Student: The target is an ImmA/IrrE family metallo-endopeptidase from Bacillaceae.

Target sequence: MHTTFLEDYVSTLYQNIGIFTPEDINIKIIARRFNILLTFSEIDSFMTNIGPVTCINIDSRLNEIEQREAFFHELCHSLRHVGNQMKLPKSFLDYQEWDAQRFTLYASMPYHMVKTRQWDNPSALQRVFKVPYHLCEKRFNQLANRYHNLSIG

Starting binder: MLKFSEKELKEAIKISKEEIKYYKEYIEYLEKNPGADPKVLEKAKKILEVLKRWLKEFKEMLKEVKKQ

Computed backbone of the complex, before any changes:
């Protein structure tokens, strides 16, 4: 099954820090493993660097499933994006957000965990990985298309 | 457990104080500007509170590192 570079990057990253099973995908534990200061408060989620310290705030008004999605989005910025978003050109910010959306898809449902079985529907992914349905639908369709292509032969 | 050196924490504290000062001044500017979007002002105030919370966290971590 062919995977994308970003998909492989996330899978390798997770395994290097000991994230092997869906139960291991705990955003507080992941933040600690990356040495990120994680807080929750009633403001839109964001990431910034305070000198050498990476800090992420997650919007406490979101439910747990939405908080998990928000965390992966901000994690992407911390790992893959440099500079202050307020100082960057709009076209570069649009690219970073596109990258964060793709990263979120793979960080929430990593290849080394999804490859272990065929998934019946997006709800099956949601029950296991506990992220919003629209992500599960996108991932399910992606995985289904790859399996169908491999079976045509 | 987060792992930062004494040097890193002192730098984070210094920068936190500078950011807090910036946001206090920015909020004062917004409060004096009758055309300022109230949502922008509210967001700035909430960011200031997060920065103050992080400063407290850095100070607490520095105390723990110095015990070692």
């Amino acid at each position: 099954m062919h995977t994308t570079f970003l998909e492989d990057y996330v899978s390798t990253l997770y395994q290097n820090i000991g994230i092997f099973t869906p139960e291991d995908i705990n955003i507080k534990i992941i933040a600690r493993r990356f040495n990120i200061l994680l807080t929750f408060s009633e403001i839109d989620s964001f990431m910034t660097n305070i000198g050498p310290v990476t800090c992420i705030n997650i919007d406490s008004r979101l439910n747990e499933i939405e908080q998990r999605e928000a965390f992966f989005h901000e994690l992407c910025h911390s790992l893959r994006h440099v500079g202050n978003q307020m100082k960057l050109p709009k076209s570069f910010l649009d690219y970073q957000e596109w990258d964060a959306q793709r990263f979120t898809l793979y960080a929430s449902m990593p290849y080394h965990m999804v490859k272990t079985r065929q998934w019946d529907n997006p709800s099956a992914l949601q029950r296991v990985f506990k992220v919003p349905y629209h992500l599960c639908e996108k991932r399910f369709n992606q995985l289904a298309n790859r399996y169908h292509n491999l079976s045509i032969g | 457990m987060l792992k930062f050196s004494e040097k890193e924490l002192k730098e984070a504290i210094k920068i936190s104080k500078e950011e807090i000062k910036y946001y206090k001044e920015y909020i004062e500017y917004l409060e004096k500007n009758p055309g300022a979007d109230p949502k922008v002002l509210e967001k700035a105030k909430k960011i200031l509170e997060v920065l103050k919370r992080w400063l407290k966290e850095f100070k607490e971590m520095l105390k723990e590192v110095k015990k070692q």

Tutor: All structures and effects here come from computation, and none has been confirmed by experiment.

Student: The first round makes I47L/W54R in the binder. What do the original residues touch?

Tutor: I47 rests against target I43. W54 lies across target L37, T39, F46, T48, I50 and C55, and hydrogen-bonds to T39. The pair is predicted to destabilize the complex severely, and no reliable binding arrangement emerges. Putting a charge where a large aromatic ring covers mostly nonpolar surface is the likelier cause, though I47L may contribute.

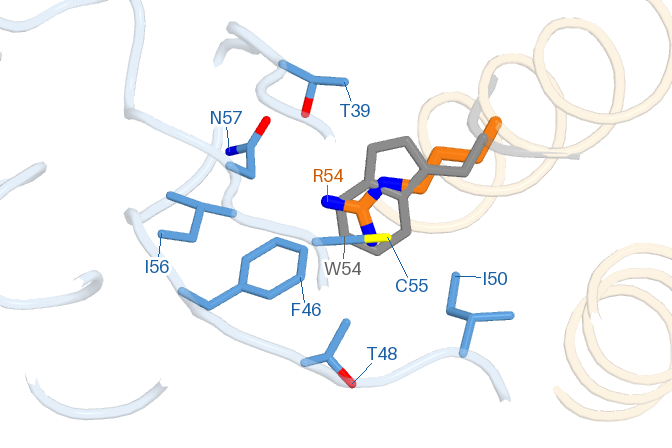
W54R near target T39, F46, T48, I50 and C55, with the old side chain gray, the new one orange and target residues blue. Dashes in these pictures mark polar contacts in a single prediction; the text counts only contacts that most of the models share.

Student: What about L2Q/F4L/R53E?

Tutor: L2 contacts target N35, I36 and L37, while F4 meets N35 and V53. Binder R53 touches target T39 and hydrogen-bonds to the F40 backbone. The predicted effect is negative. Q2 only grazes N35, L4 keeps its partners, and E53 retains only T39. Binder M1 reaches target R33, but binder K3 loses its backbone hydrogen bond to N35. A loosened N-terminal loop may be responsible.

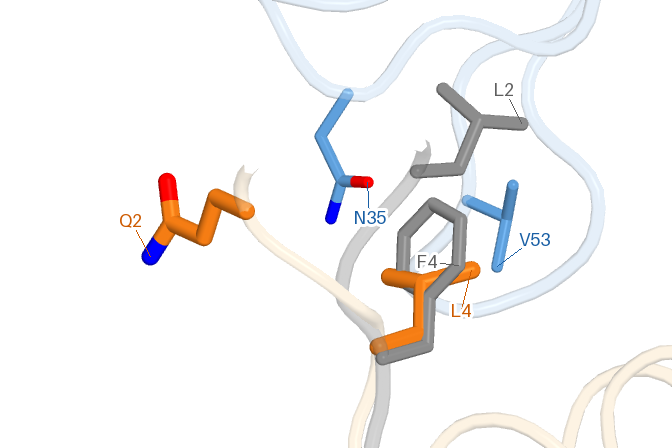
L2Q/F4L beside target N35 and V53, with the old binder overlaid on the new pose.

Student: And I15V/I47M?

Tutor: I15, in the first helix, sits against target I50, and I47, in the second, against target I43. The modelled interaction gets stronger, making this the running best. V15 touches target G51 as well as I50, and M47 adds target F46. The smaller valine may nestle closer while flexible methionine reaches more nonpolar surface, but their shares cannot be separated.

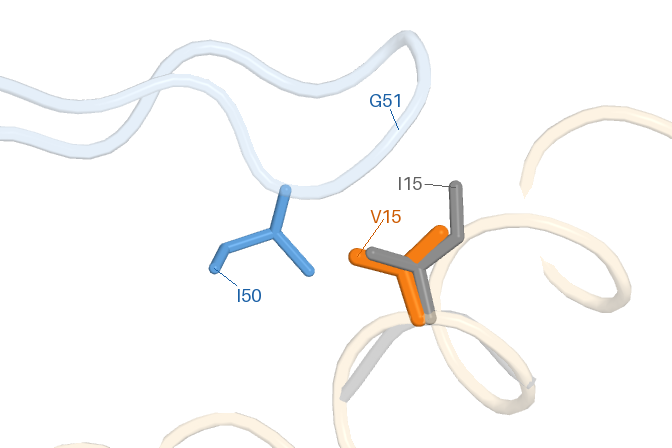
I15V next to target I50 and G51.

Student: How does E11Q/A12Y fare?

Tutor: E11 leans on target P52, and A12 just brushes target I50, P52 and V53. This variant underperforms badly in silico, with no dependable placement on the target. Glutamine is about the size of glutamate, so I suspect the tyrosine, which may be too bulky for alanine's space.

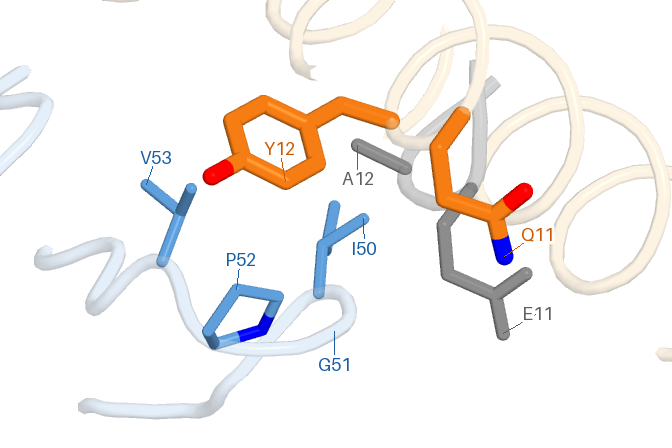
E11Q/A12Y near target I50, G51, P52 and V53.

Student: What happens with V15S/R53T?

Tutor: V15 contacts target I50 and G51, while R53 has its links to target T39 and F40. The pair is predicted to be neutral, so the running best stays. S15 keeps I50 and hydrogen-bonds to the G51 backbone, whereas T53 has no consistent partner. Either the arginine contributes little or the new bond offsets its loss.

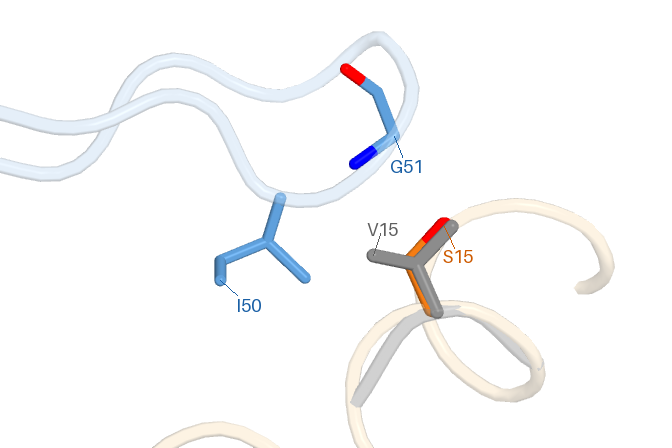
V15S alongside target I50 and G51.

Student: Next comes L2R/L51K.

Tutor: L2 lies along target N35, I36 and L37, and binder L51 skims target I50. The modelled interaction gets weaker. R2 makes a backbone hydrogen bond to N35 but gives up the leucine's packing, and binder K3 loses its own bond there. K51 still only skims I50. Both polar replacements of L2 accompany a decline, suggesting a nonpolar preference, although burying lysine at binder position 51 could also be costly.

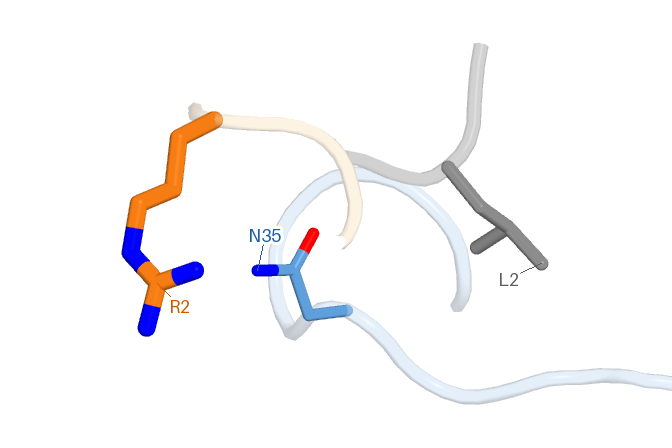
L2R beside target N35, with the old binder overlaid on the new pose.

Student: What does M1S/E19R/E28A do?

Tutor: M1 has slight contact with target R32, and neither glutamate engages the target consistently. The set is predicted to be beneficial and becomes the running best. R19 hydrogen-bonds to target T48 and the N49 backbone, and lies against I50, while S1 and A28 add no contacts. Arginine's reach and hydrogen-bond donors offer a plausible explanation, though it is not tested alone.

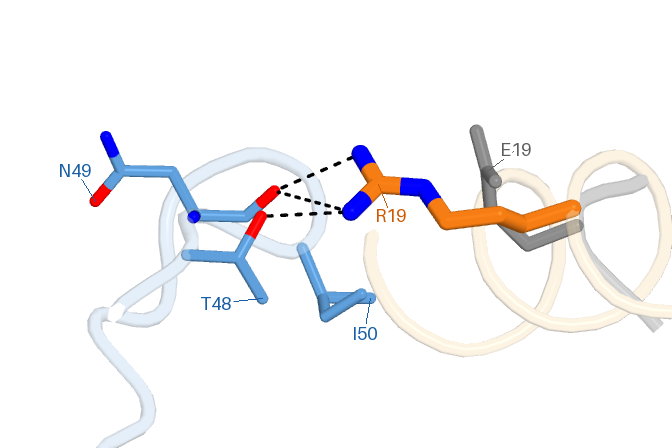
E19R with target T48, N49 and I50.

Student: And S5D/R53E?

Tutor: S5, in the N-terminal loop, has no regular partner. R53 touches target T39 and bonds to the F40 backbone. The modelled interaction is essentially unchanged, and neither substitution is kept. D5 stays clear of the target, and E53 merely grazes T39 and S41. Again, the arginine's hydrogen bond looks dispensable.

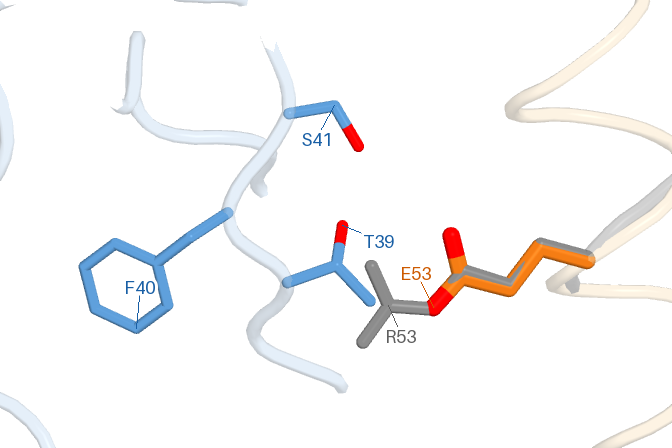
R53E near target T39, F40 and S41.

Student: What about E8D/V15M/V50T?

Tutor: E8 rests on target P52, and V15 on target I50 and G51. Binder V50 lightly touches target S41, I43, F46 and N57. Together the substitutions are predicted to be deleterious. D8 and M15 keep the same partners, T50 hydrogen-bonds to S41, and binder A12 settles against target V53, but binder R19 loses its packing on I50. Methionine may crowd R19, or threonine may be too polar beside I43 and F46.

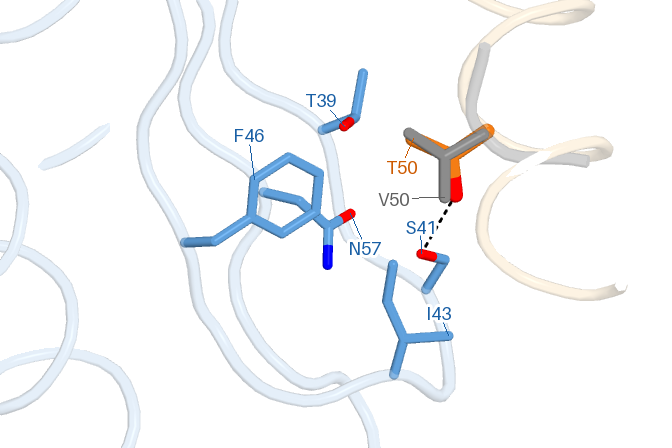
V50T among target T39, S41, I43, F46 and N57.

Student: How does K10E/R19M/E25K compare?

Tutor: K10 and E25 lack steady target contacts, while R19 bonds to target T48 and N49 and lies against I50. The predicted effect is negligible, leaving the running best in place. E10 and K25 remain unengaged, and M19 keeps only I50. That tempers the case for arginine's hydrogen bonds: covering I50, or simply removing the original glutamate, may matter as much.

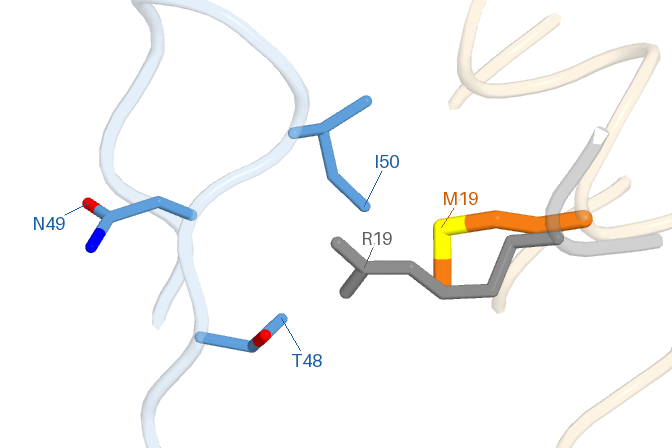
R19M near target T48, N49 and I50.

Student: What comes of F4L/F58Y?

Tutor: F4 contacts target N35 and V53, and F58 sits on target L37, I50 and V53. The predicted effect is strongly negative. L4 loses N35, while Y58 keeps the same neighbours. Tyrosine's hydroxyl may be the problem, since burying a polar group among nonpolar side chains is costly, but F4L could share the blame.

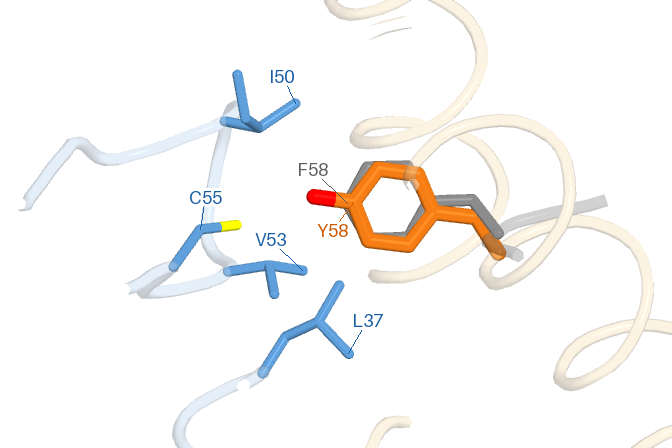
F58Y against target L37, I50, V53 and C55.

Student: And Y26R/R53E?

Tutor: Y26, in the first helix, has no lasting target contact, and R53 still meets target T39 and F40. This pair outperforms the running best in silico and replaces it. R26 makes no steady contact, and E53 only brushes T39 and S41, so the contacts do not explain the gain. R53E gave no benefit alongside S5D, which hints at Y26R or the combination.

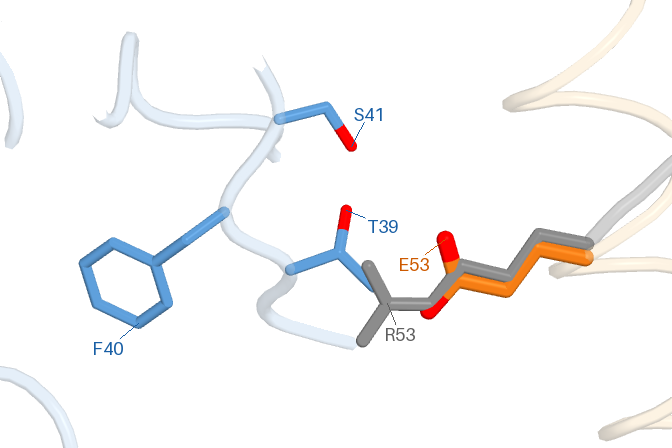
R53E beside target T39, F40 and S41.

Student: What does E8N/E11K change?

Tutor: Both glutamates rest on target P52. The substitutions are predicted to be neutral and are not carried forward. N8 and K11 still touch P52, and binder A12 gains contact with target V53. Proline's ring probably meets the carbon portions of these side chains, making their charge unimportant.

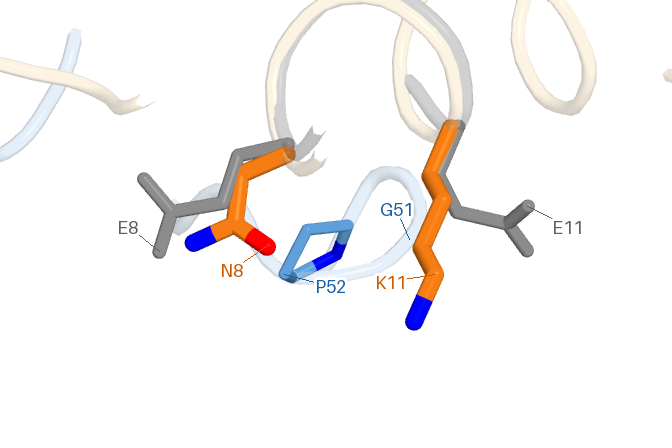
E8N/E11K near target G51 and P52.

Student: How about E8M/F58Y?

Tutor: E8 touches target P52, and F58 covers target L37, I50 and V53. The modelled interaction gets much weaker. Both new residues keep those partners and binder A12 gains target V53, so no lost contact accounts for it. F58Y has now accompanied a steep decline with different companions, which strengthens the suspicion about its hydroxyl.

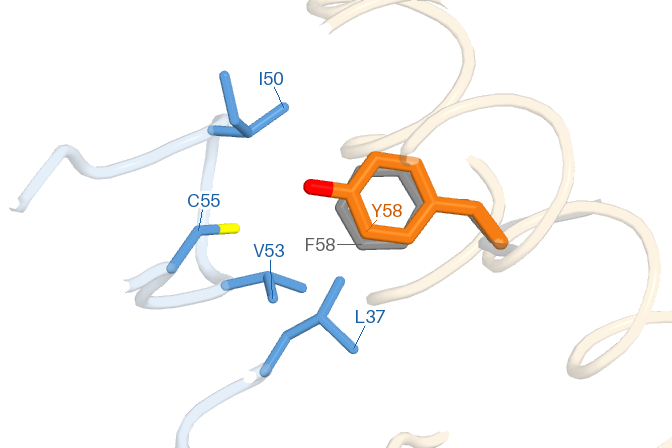
F58Y with target L37, I50, V53 and C55.

Student: What about K43Q/E53M?

Tutor: Binder K43 grazes target I43, and E53 grazes target T39 and S41. The variant performs about equally in silico, so the running best holds. Q43 remains marginal, and M53 packs against T39 without evident reward. Binder position 53 seems to tolerate quite different chemistries.

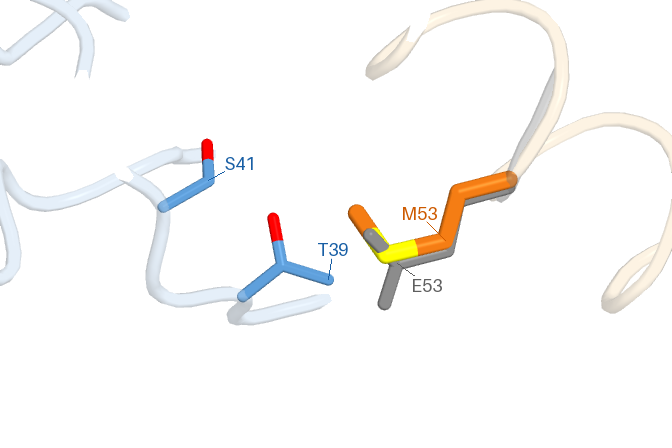
E53M next to target T39 and S41.

Student: And A12I/W54M?

Tutor: A12 sits just within reach of target I50, P52 and V53. W54 spans the patch from target L37 to C55 and hydrogen-bonds to T39. The pair is predicted to destabilize the complex greatly. I12 presses on P52 and V53, while M54 loses T48, I50 and the hydrogen bond. Binder V50 gains target F46, but binder R19 slips off I50. Methionine probably cannot fill the ring's space, and isoleucine may push the first helix outward.

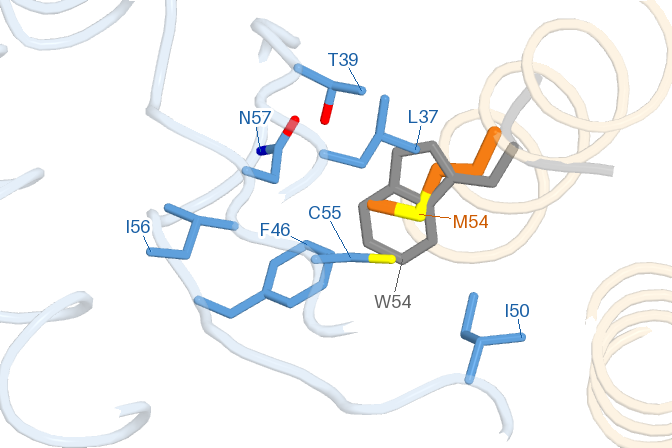
W54M near target L37, T39, F46, I50 and C55.

Student: Which design comes out best overall?

Tutor: The one from the Y26R/R53E round, carrying M1S/I15V/E19R/Y26R/E28A/I47M/R53E. It far outperforms the starting binder in silico, with a confidently predicted interface.

Final binder: SLKFSEKELKEAIKVSKERIKYYKERIAYLEKNPGADPKVLEKAKKMLEVLKEWLKEFKEMLKEVKKQ

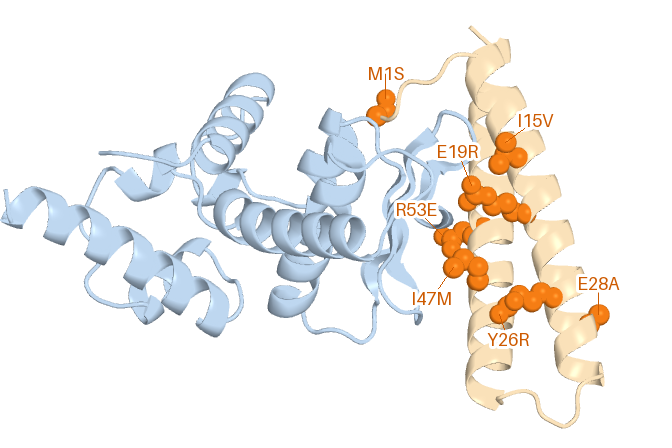
The whole final complex, with the target pale blue, the binder pale orange and side chains that differ from the start as orange spheres.

Student: What does this target want from a binder?

Tutor: The predictions favor nonpolar coverage of the target's strands around L37, F46, I50, V53 and C55. Binder W54 and F58 appear central: a large aromatic that can hydrogen-bond to target T39, and a ring without a hydroxyl. Binder L2 and F4 cover the edge around target N35, where binder K3 adds a backbone hydrogen bond.

Around that core, the favored designs have a small residue at binder position 15, a long arginine or methionine at 19 over target I50, and methionine at 47 against target I43 and F46. Binder K46 also holds the target's E42 backbone and I43, though it sits near the like-charged target R61 and is never varied. Binder positions 8, 11 and 53 look more permissive.

The predictions argue against replacing W54, putting tyrosine at binder position 58, enlarging A12 or making L2 polar, and an extra hydrogen bond does not guarantee a gain. Because every substitution comes with others, these preferences remain inferences.